Mutational analysis of a minibinder against a Caldisphaera putative nucleotidyltransferase

The target is a putative nucleotidyltransferase from Caldisphaera, possibly a single domain of that protein. Its sequence is: MVSLKAFVEILRKLLDEGVKFTIIGDTVILLNIKSEDLGEDIDLFVESPSILENENFYEELSNKNKWSYGKTWLGTPRITAVIFNEEINLDLYENLYDFYIPNSFINNAQRIDINGLRLKTISIEQYLVLKSYSGKEEDIEKLKDILNIIKKNKIRIHEDKIVEAAKEVGEENTILRKLKELGYLR

The site consists mainly of loops, with adjoining helical residues. It is addressed by a 68-residue minibinder with this starting sequence: SREEEAARLYEQIMIVAEAIERVRAQGSSKMNDGRVANYQERLRRLVSKYRALVDDPEVEALYRRLVG

In silico complex, binder last:
């Protein structure tokens, strides 16, 4: 479990090293509810330097900071960073192999300020659409849990943004039906 | 070295080229068309770097087939 302080400092170090990224995955939910616990894993979409084209960069960055370097399930970098005696896994992705996020989600990513650090993140609506597109049972169960978190924290979900994101994925009828069945839409 | 860089670029080109062919074999969809377009843009950049190092007609023909 990673504190907000450690989260910000680790991401600041990545930005300082010249990594351009957008926050994706479960961290999006935690940030929207303003959680002080940012979990164990941060999923980042890397815009530059390209993972494919700069295979040594992320390993060298890890070694420079005395962090552990490994691989995700996709074969992209997994960095186990340590700061303030807190350990966090940075799972880095780009549009490679079987992983894809529409470019518009990244190009139009939201900008947020967390403790003086400007960060890019996909929207909660985009997260929900991507998670529902998966079709995996574990992702459907996750979406049920997330709905409870959203209701508890009174997070506003914009139906027009969900529809827009679903259209960009191109499976909007299936995605919207799933989200409606789960209780995210009327 | 120049030779090591060219070898690395060639490997990356082949990875991206195979990805385009694999996604096309899965059939057309908005998601898959976006994946192909993304790979084509990347292939363009990689081939641009590669041709600065090596005159390789086979890679040029591959590029025209997959992007052109």
């Amino acid at each position: 479990m990673v504190s907000l302080k450690a989260f910000v400092e680790i991401l600041r170090k990545l930005l300082d090293e010249g990594v351009k990224f957008t926050i994706i995955g479960d961290t999006v939910i935690l940030l929207n509810i303003k959680s002080e616990d940012l979990g164990e894993d941060i999923d980042l979409f890397v815009e530059s330097p390209s993972i494919l084209e700069n295979e040594n960069f992320y390993e060298e960055l890890s070694n420079k900071n005395k962090w552990s370097y490994g691989k995700t399930w996709l074969g992209t970098p997994r960095i186990t960073a340590v700061i303030f005696n807190e350990e966090i896994n940075l799972d880095l992705y780009e549009n490679l192999y079987d992983f894809y996020i529409p470019n518009s989600f990244i190009n139009n990513a939201q900008r947020i300020d967390i403790n003086g650090l400007r960060l890019k993140t996909i929207s909660i609506e985009q997260y929900l659409v991507l998670k529902s597109y998966s079709g995996k049972e574990e992702d459907i169960e996750k979406l049920k849990d997330i709905l409870n978190i959203i209701k508890k924290n009174k997070i506003r979900i914009h139906e027009d943004k969900i529809v827009e994101a679903a259209k960009e994925v191109g499976e909007e009828n299936t995605i919207l039906r799933k989200l409606k069945e789960l209780g995210y839409l009327r | 070295s120049r030779e090591e860089e060219a070898a690395r670029l060639y490997e990356q080109i082949m990875i991206v080229a195979e990805a385009i062919e694999r996604v096309r074999a899965q059939g057309s969809s908005k998601m898959n068309d976006g994946r192909v377009a993304n790979y084509q843009e990347r292939l363009r950049r990689l081939v641009s770097k590669y041709r600065a190092l090596v005159d390789d007609p086979e890679v040029e023909a591959l590029y025209r087939r997959l992007v052109g």

Initially, binder helix 1 meets target Leu52 and Glu53. Helix 2 runs from Glu53 along the target's Glu94–Tyr100 loop to Tyr133 and the segment around Val169. All structures and binding outcomes here are computed predictions, with no affinity measurements behind them. Mutations are always in the binder, and each mutant is compared with the parent sequence, the best design up to that point.

I15S replaces a helix 1 isoleucine that packs against target Leu52. The result is a predicted gain, and the mutation is retained. Ser15 makes no stable contact, but the pose shifts: binder Met31 reaches target Pro102, Arg35 packs against target Asp98 and Asn38 meets target Asn95, while binder Gln12 leaves Leu52. Removing the branched side chain may let the binder settle differently.

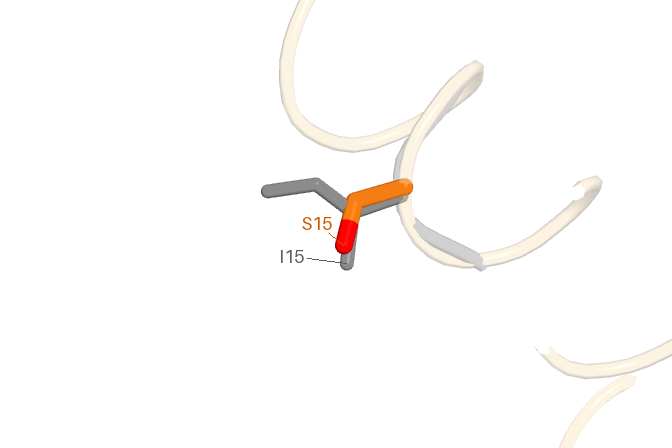
I15S with the old binder overlaid on the new pose, the old side chain gray and the new orange; target residues, blue in close-ups, are too distant to appear. Dashes in these pictures mark polar contacts in a single prediction; the discussion ignores those that don't recur across predictions.

Y39N alters a helix 2 tyrosine that, in this pose, packs against target Tyr97 and Asp98 and hydrogen-bonds to the latter. The calculation strongly favors it, and it joins the parent sequence. Asn39 packs against Tyr97 and hydrogen-bonds to its backbone. The pose shifts again, bringing binder Ser15 and Val16 onto Tyr97 and Gln12 back to target Leu52, though binder Arg35 loses its salt bridge to Asp98. The smaller residue probably lets both helices close around Tyr97.

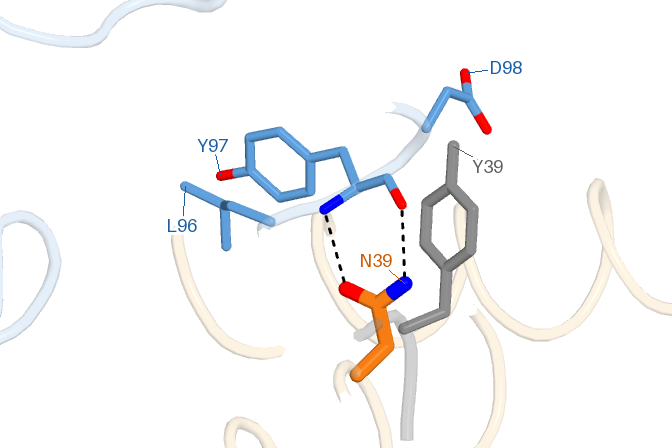
Y39N beside target Leu96, Tyr97 and Asp98.

A19M lengthens a helix 1 alanine that rests against target Tyr97. A large predicted loss follows. Met19 touches both Tyr97 and Asp98 of the target, but binder Val16 and Asn39 no longer pack against Tyr97, suggesting that the added bulk disrupts the fit around the ring.

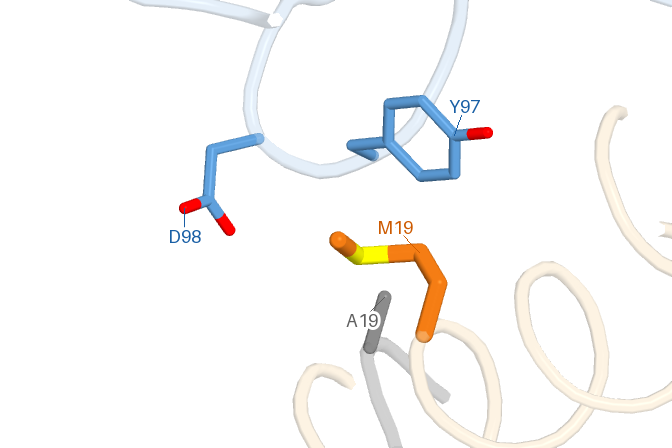
A19M with target Tyr97 and Asp98.

K49R exchanges a helix 2 lysine that forms a salt bridge with target Glu53. Predicted binding is essentially unchanged, and the lysine stays. Arg49 only grazes Glu53, so this particular bridge may contribute little.

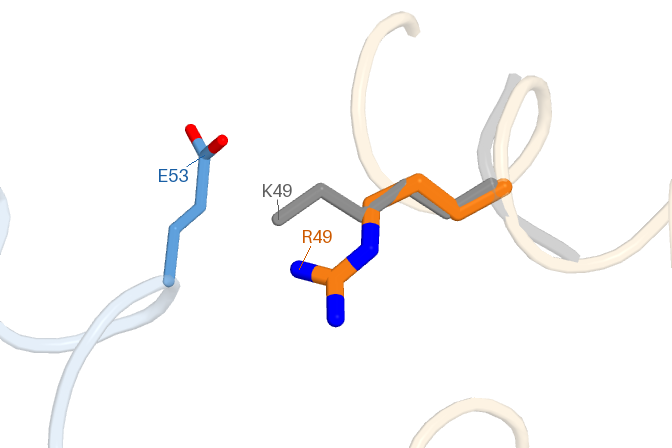
K49R near target Glu53.

N38S shortens a helix 2 asparagine that packs against target Asn95 and hydrogen-bonds to its backbone. The calculation is indifferent, and the parent sequence is kept. Ser38 preserves the packing without the hydrogen bond, which therefore seems dispensable.

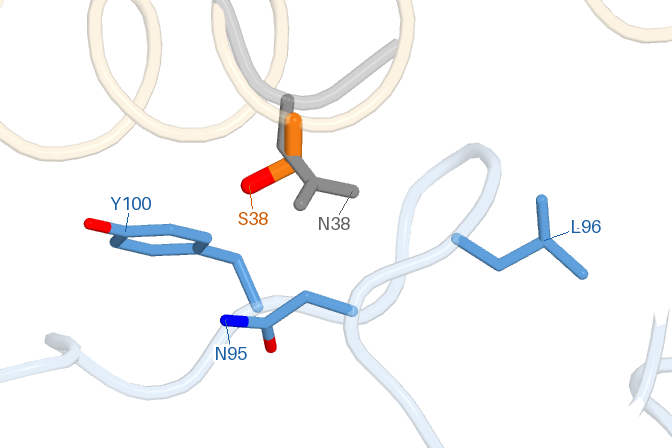
N38S with target Asn95, Leu96 and Tyr100.

M31I and R35Y are combined in helix 2. Met31 lies against target Tyr100, Pro102, Tyr133 and Val169, while Arg35 packs against target Asp98 and Tyr100 and hydrogen-bonds to the Asp98 backbone. The pair is strongly disfavored by the calculation, and no reliable binding mode emerges. Branched isoleucine and rigid tyrosine may each fit poorly where a flexible chain lay, but their effects cannot be separated.

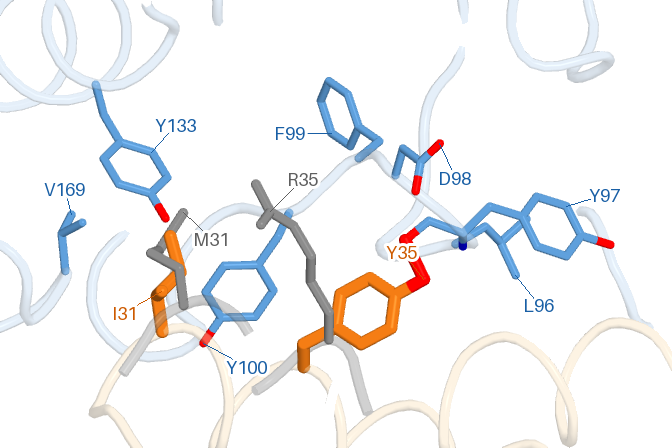
M31I and R35Y with target Leu96 through Tyr100, Tyr133 and Val169.

Another mutant pairs R35Y with R45N, replacing both the arginine at target Asp98 and Tyr100 and a helix 2 arginine salt-bridged to target Glu53. The predicted loss is large, and the binder again cannot be placed with confidence. Tyr35 is suspect because both mutants share it, but it is never tested alone, and removing the charge at position 45 may also matter.

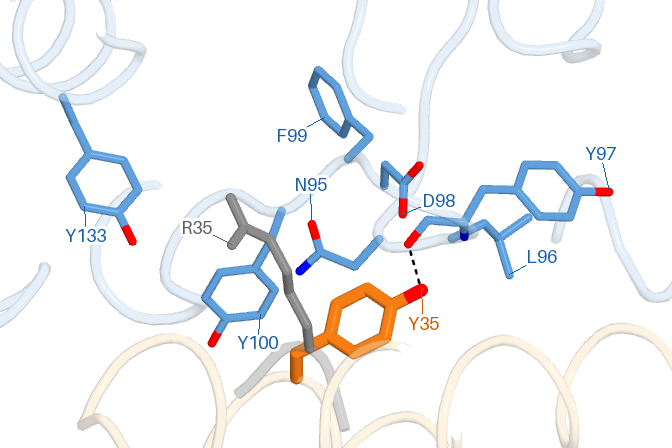
R35Y with target Asn95 through Tyr100 and Tyr133.

R22H and S29A change a helix 1 arginine salt-bridged to target Asp98 and a loop serine that only brushes target Tyr133 and Glu171. The calculation disfavors this mutant. His22 hardly reaches Asp98, Ala29 stays marginal, and binder Val16 and Asn39 lose their packing against target Tyr97. A shorter, largely neutral histidine is a plausible cause, although neither mutation is isolated.

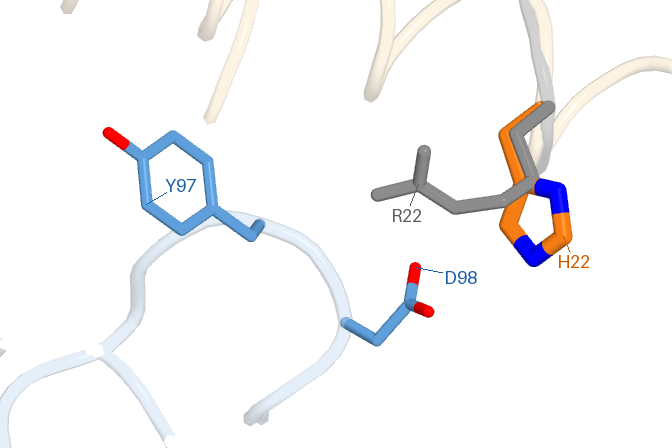
R22H with target Tyr97 and Asp98.

E4A removes a helix 1 glutamate with no persistent target contact. No appreciable change is predicted, and the mutation is not adopted. Ala4 likewise stays clear of the target, as expected outside the interface.

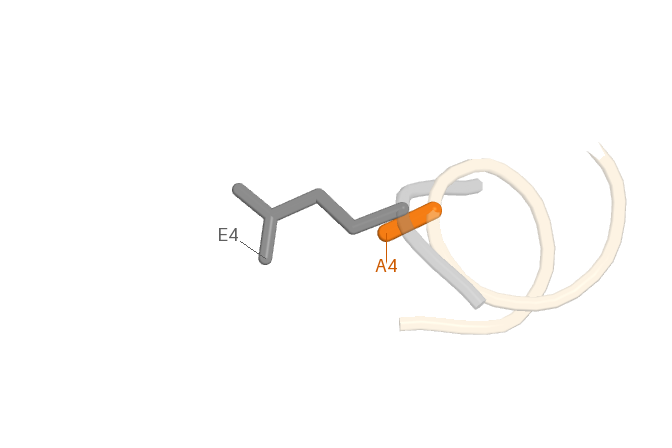
E4A, with no target residue near enough to be drawn.

S15V and G34V place valines at the serine touching target Tyr97 and at a helix 2 glycine that skims target Tyr100. Together they give a large predicted loss, with no dependable pose. Either branched side chain could crowd its neighboring tyrosine.

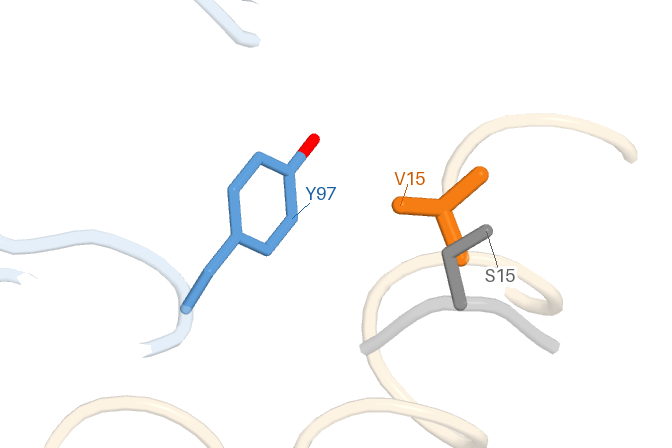
S15V beside target Tyr97.

R45D reverses the charge of the arginine paired with target Glu53. This is a predicted loss. Asp45 holds no lasting contact, probably because it is short and repelled by the glutamate.

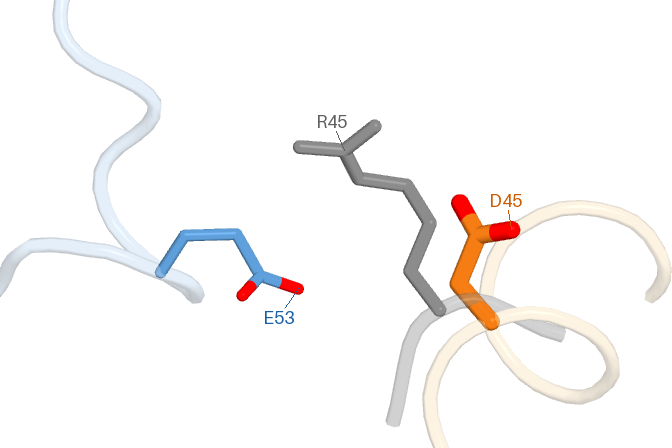
R45D near target Glu53.

R35V shortens the arginine that lies against target Asp98 and Tyr100. The mutation is disfavored by the calculation. Val35 still packs against Tyr100 but has neither the packing nor the backbone hydrogen bond at Asp98, suggesting that arginine's reach and polar tip are useful here.

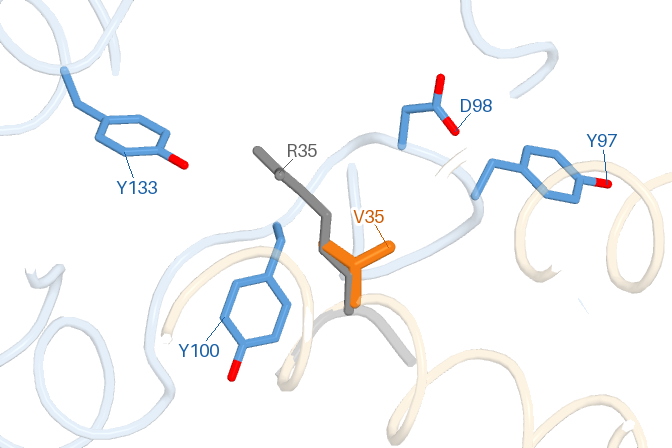
R35V with target Tyr97, Asp98, Tyr100 and Tyr133.

S29P and G34A modify the loop serine near target Tyr133 and Glu171 and the glycine near target Tyr100. The calculation returns a large loss. Pro29 remains peripheral and Ala34 packs against Tyr100, but binder Lys30 loses target Lys167 and Val169, and binder Met31 loses target Pro102. Either a stiffened loop or the added methyl group could displace the start of helix 2.

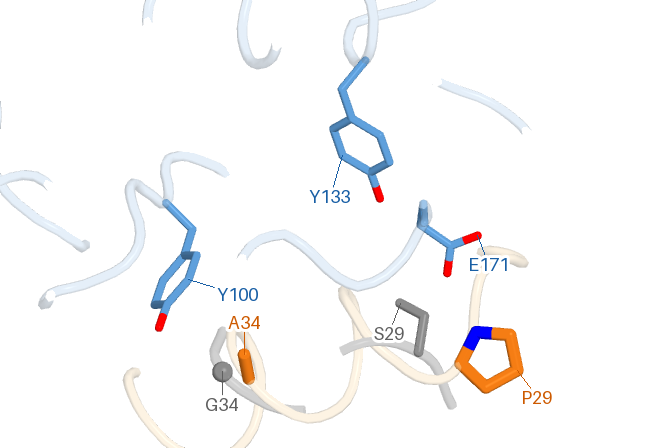
S29P and G34A with target Tyr100, Tyr133 and Glu171.

K30R replaces a helix 2 lysine that hydrogen-bonds to the backbone of target Lys167 and packs against target Val169 and Gly170. The predicted effect is neutral, so Lys30 remains. Arg30 keeps the packing without the hydrogen bond, suggesting that either long, basic side chain serves.

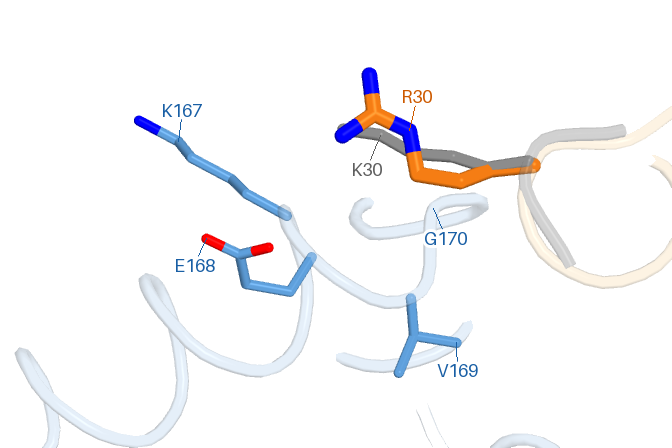
K30R with target Lys167, Glu168, Val169 and Gly170.

N38A removes the amide that hydrogen-bonds to the backbone of target Asn95. The mutant is predicted to bind about as well as the parent sequence and is not carried forward. Ala38 still touches Asn95. Binder Val16 loses target Tyr97, and binder Arg42 loses its packing on target Glu94 and its hydrogen bond to Asn95, apparently at little cost.

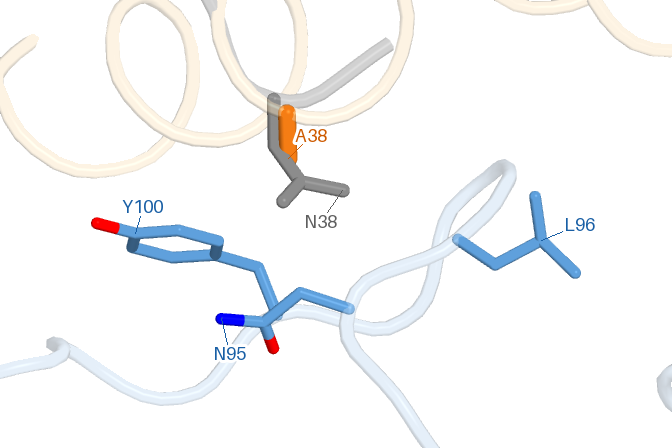
N38A with target Asn95, Leu96 and Tyr100.

N39F puts an aromatic ring in place of the asparagine bonded to the backbone of target Tyr97. It is strongly disfavored by the calculation. Phe39 packs against Tyr97 and Asp98, much as tyrosine did, and the pose shifts, taking binder Gln12 off target Leu52 and binder Ser15 and Val16 off Tyr97. Both aromatic residues tried here thus appear to hold helix 1 away from the target.

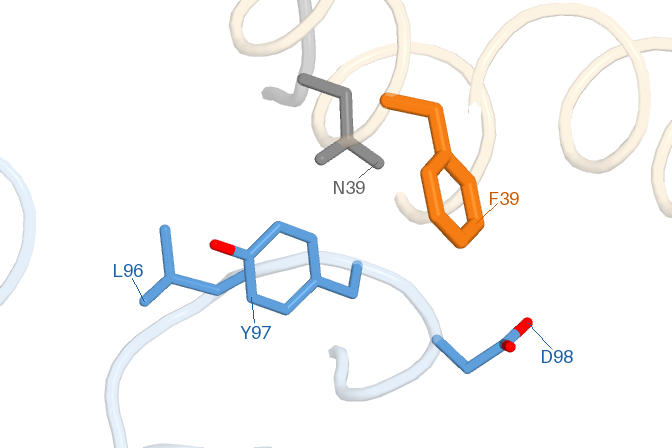
N39F with target Leu96, Tyr97 and Asp98.

N38S, at the contact with target Asn95, is combined with R42M in helix 2. Arg42 packs against target Leu52 and Glu94, forms a salt bridge with Glu94, and hydrogen-bonds to target Ser50 and the Asn95 backbone. The outcome is a predicted gain, and both mutations are retained. Ser38 still touches Asn95, and Met42 packs against target Leu52, Glu53 and Leu96, while binder Leu46 leaves Leu52. Since N38S alone is neutral, R42M is the likely source: a nonpolar chain may suit the two leucines better than a charge that is costly to bury.

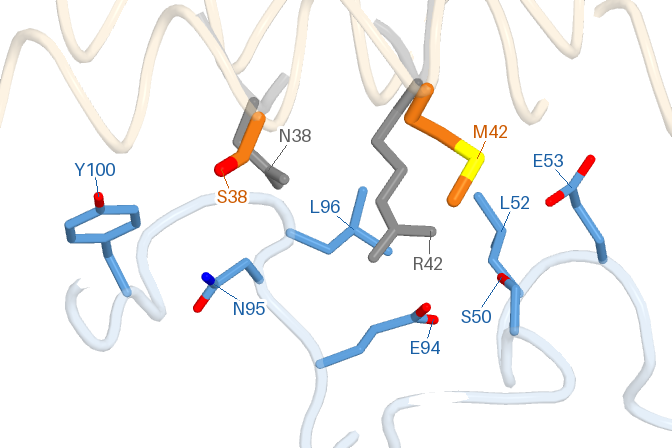
R42M and N38S with target Ser50, Leu52, Glu53, Glu94, Asn95, Leu96 and Tyr100.

The best design overall carries I15S, Y39N, N38S and R42M. It has a confidently modelled interface and shows a large predicted gain over the starting design. Its sequence is: SREEEAARLYEQIMSVAEAIERVRAQGSSKMNDGRVASNQEMLRRLVSKYRALVDDPEVEALYRRLVG

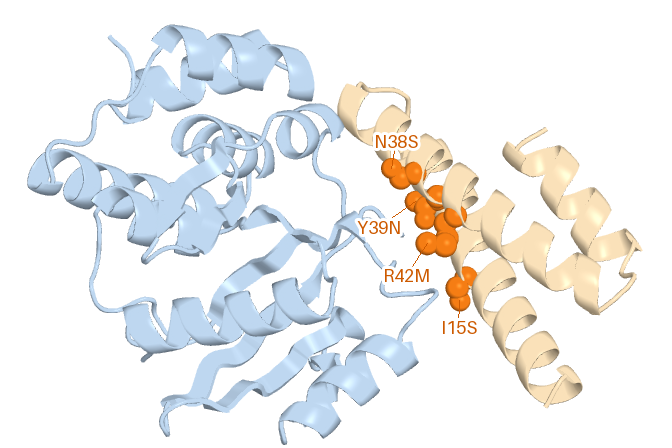
The final complex, with the target pale blue, the binder pale orange and the side chains that differ from the start as orange spheres.

The predictions favor a binder that fits closely around target Tyr97, with small residues at positions 15 and 19 and a compact backbone-bonding residue, asparagine, at 39. They favor methionine at 42 against target Leu52 and Leu96, with binder Gln12 also holding Leu52. Binder Met31 covers the hydrophobic patch of target Tyr100, Pro102, Tyr133 and Val169, though it is never varied alone. Arginine is preferred at 35, against target Asp98 and Tyr100, at 45, opposite target Glu53, and less certainly at 22, opposite Asp98. Positions 30 and 49 accept lysine or arginine, and 38 accepts asparagine, serine or alanine.

The calculations argue against aromatic residues at 39, added bulk at 19, isoleucine at 15, valine at 35 and a negative charge at 45. Tyrosine at 35, proline at 29 and any side chain in place of Gly34 also warrant caution, although the evidence for these comes only from double mutants.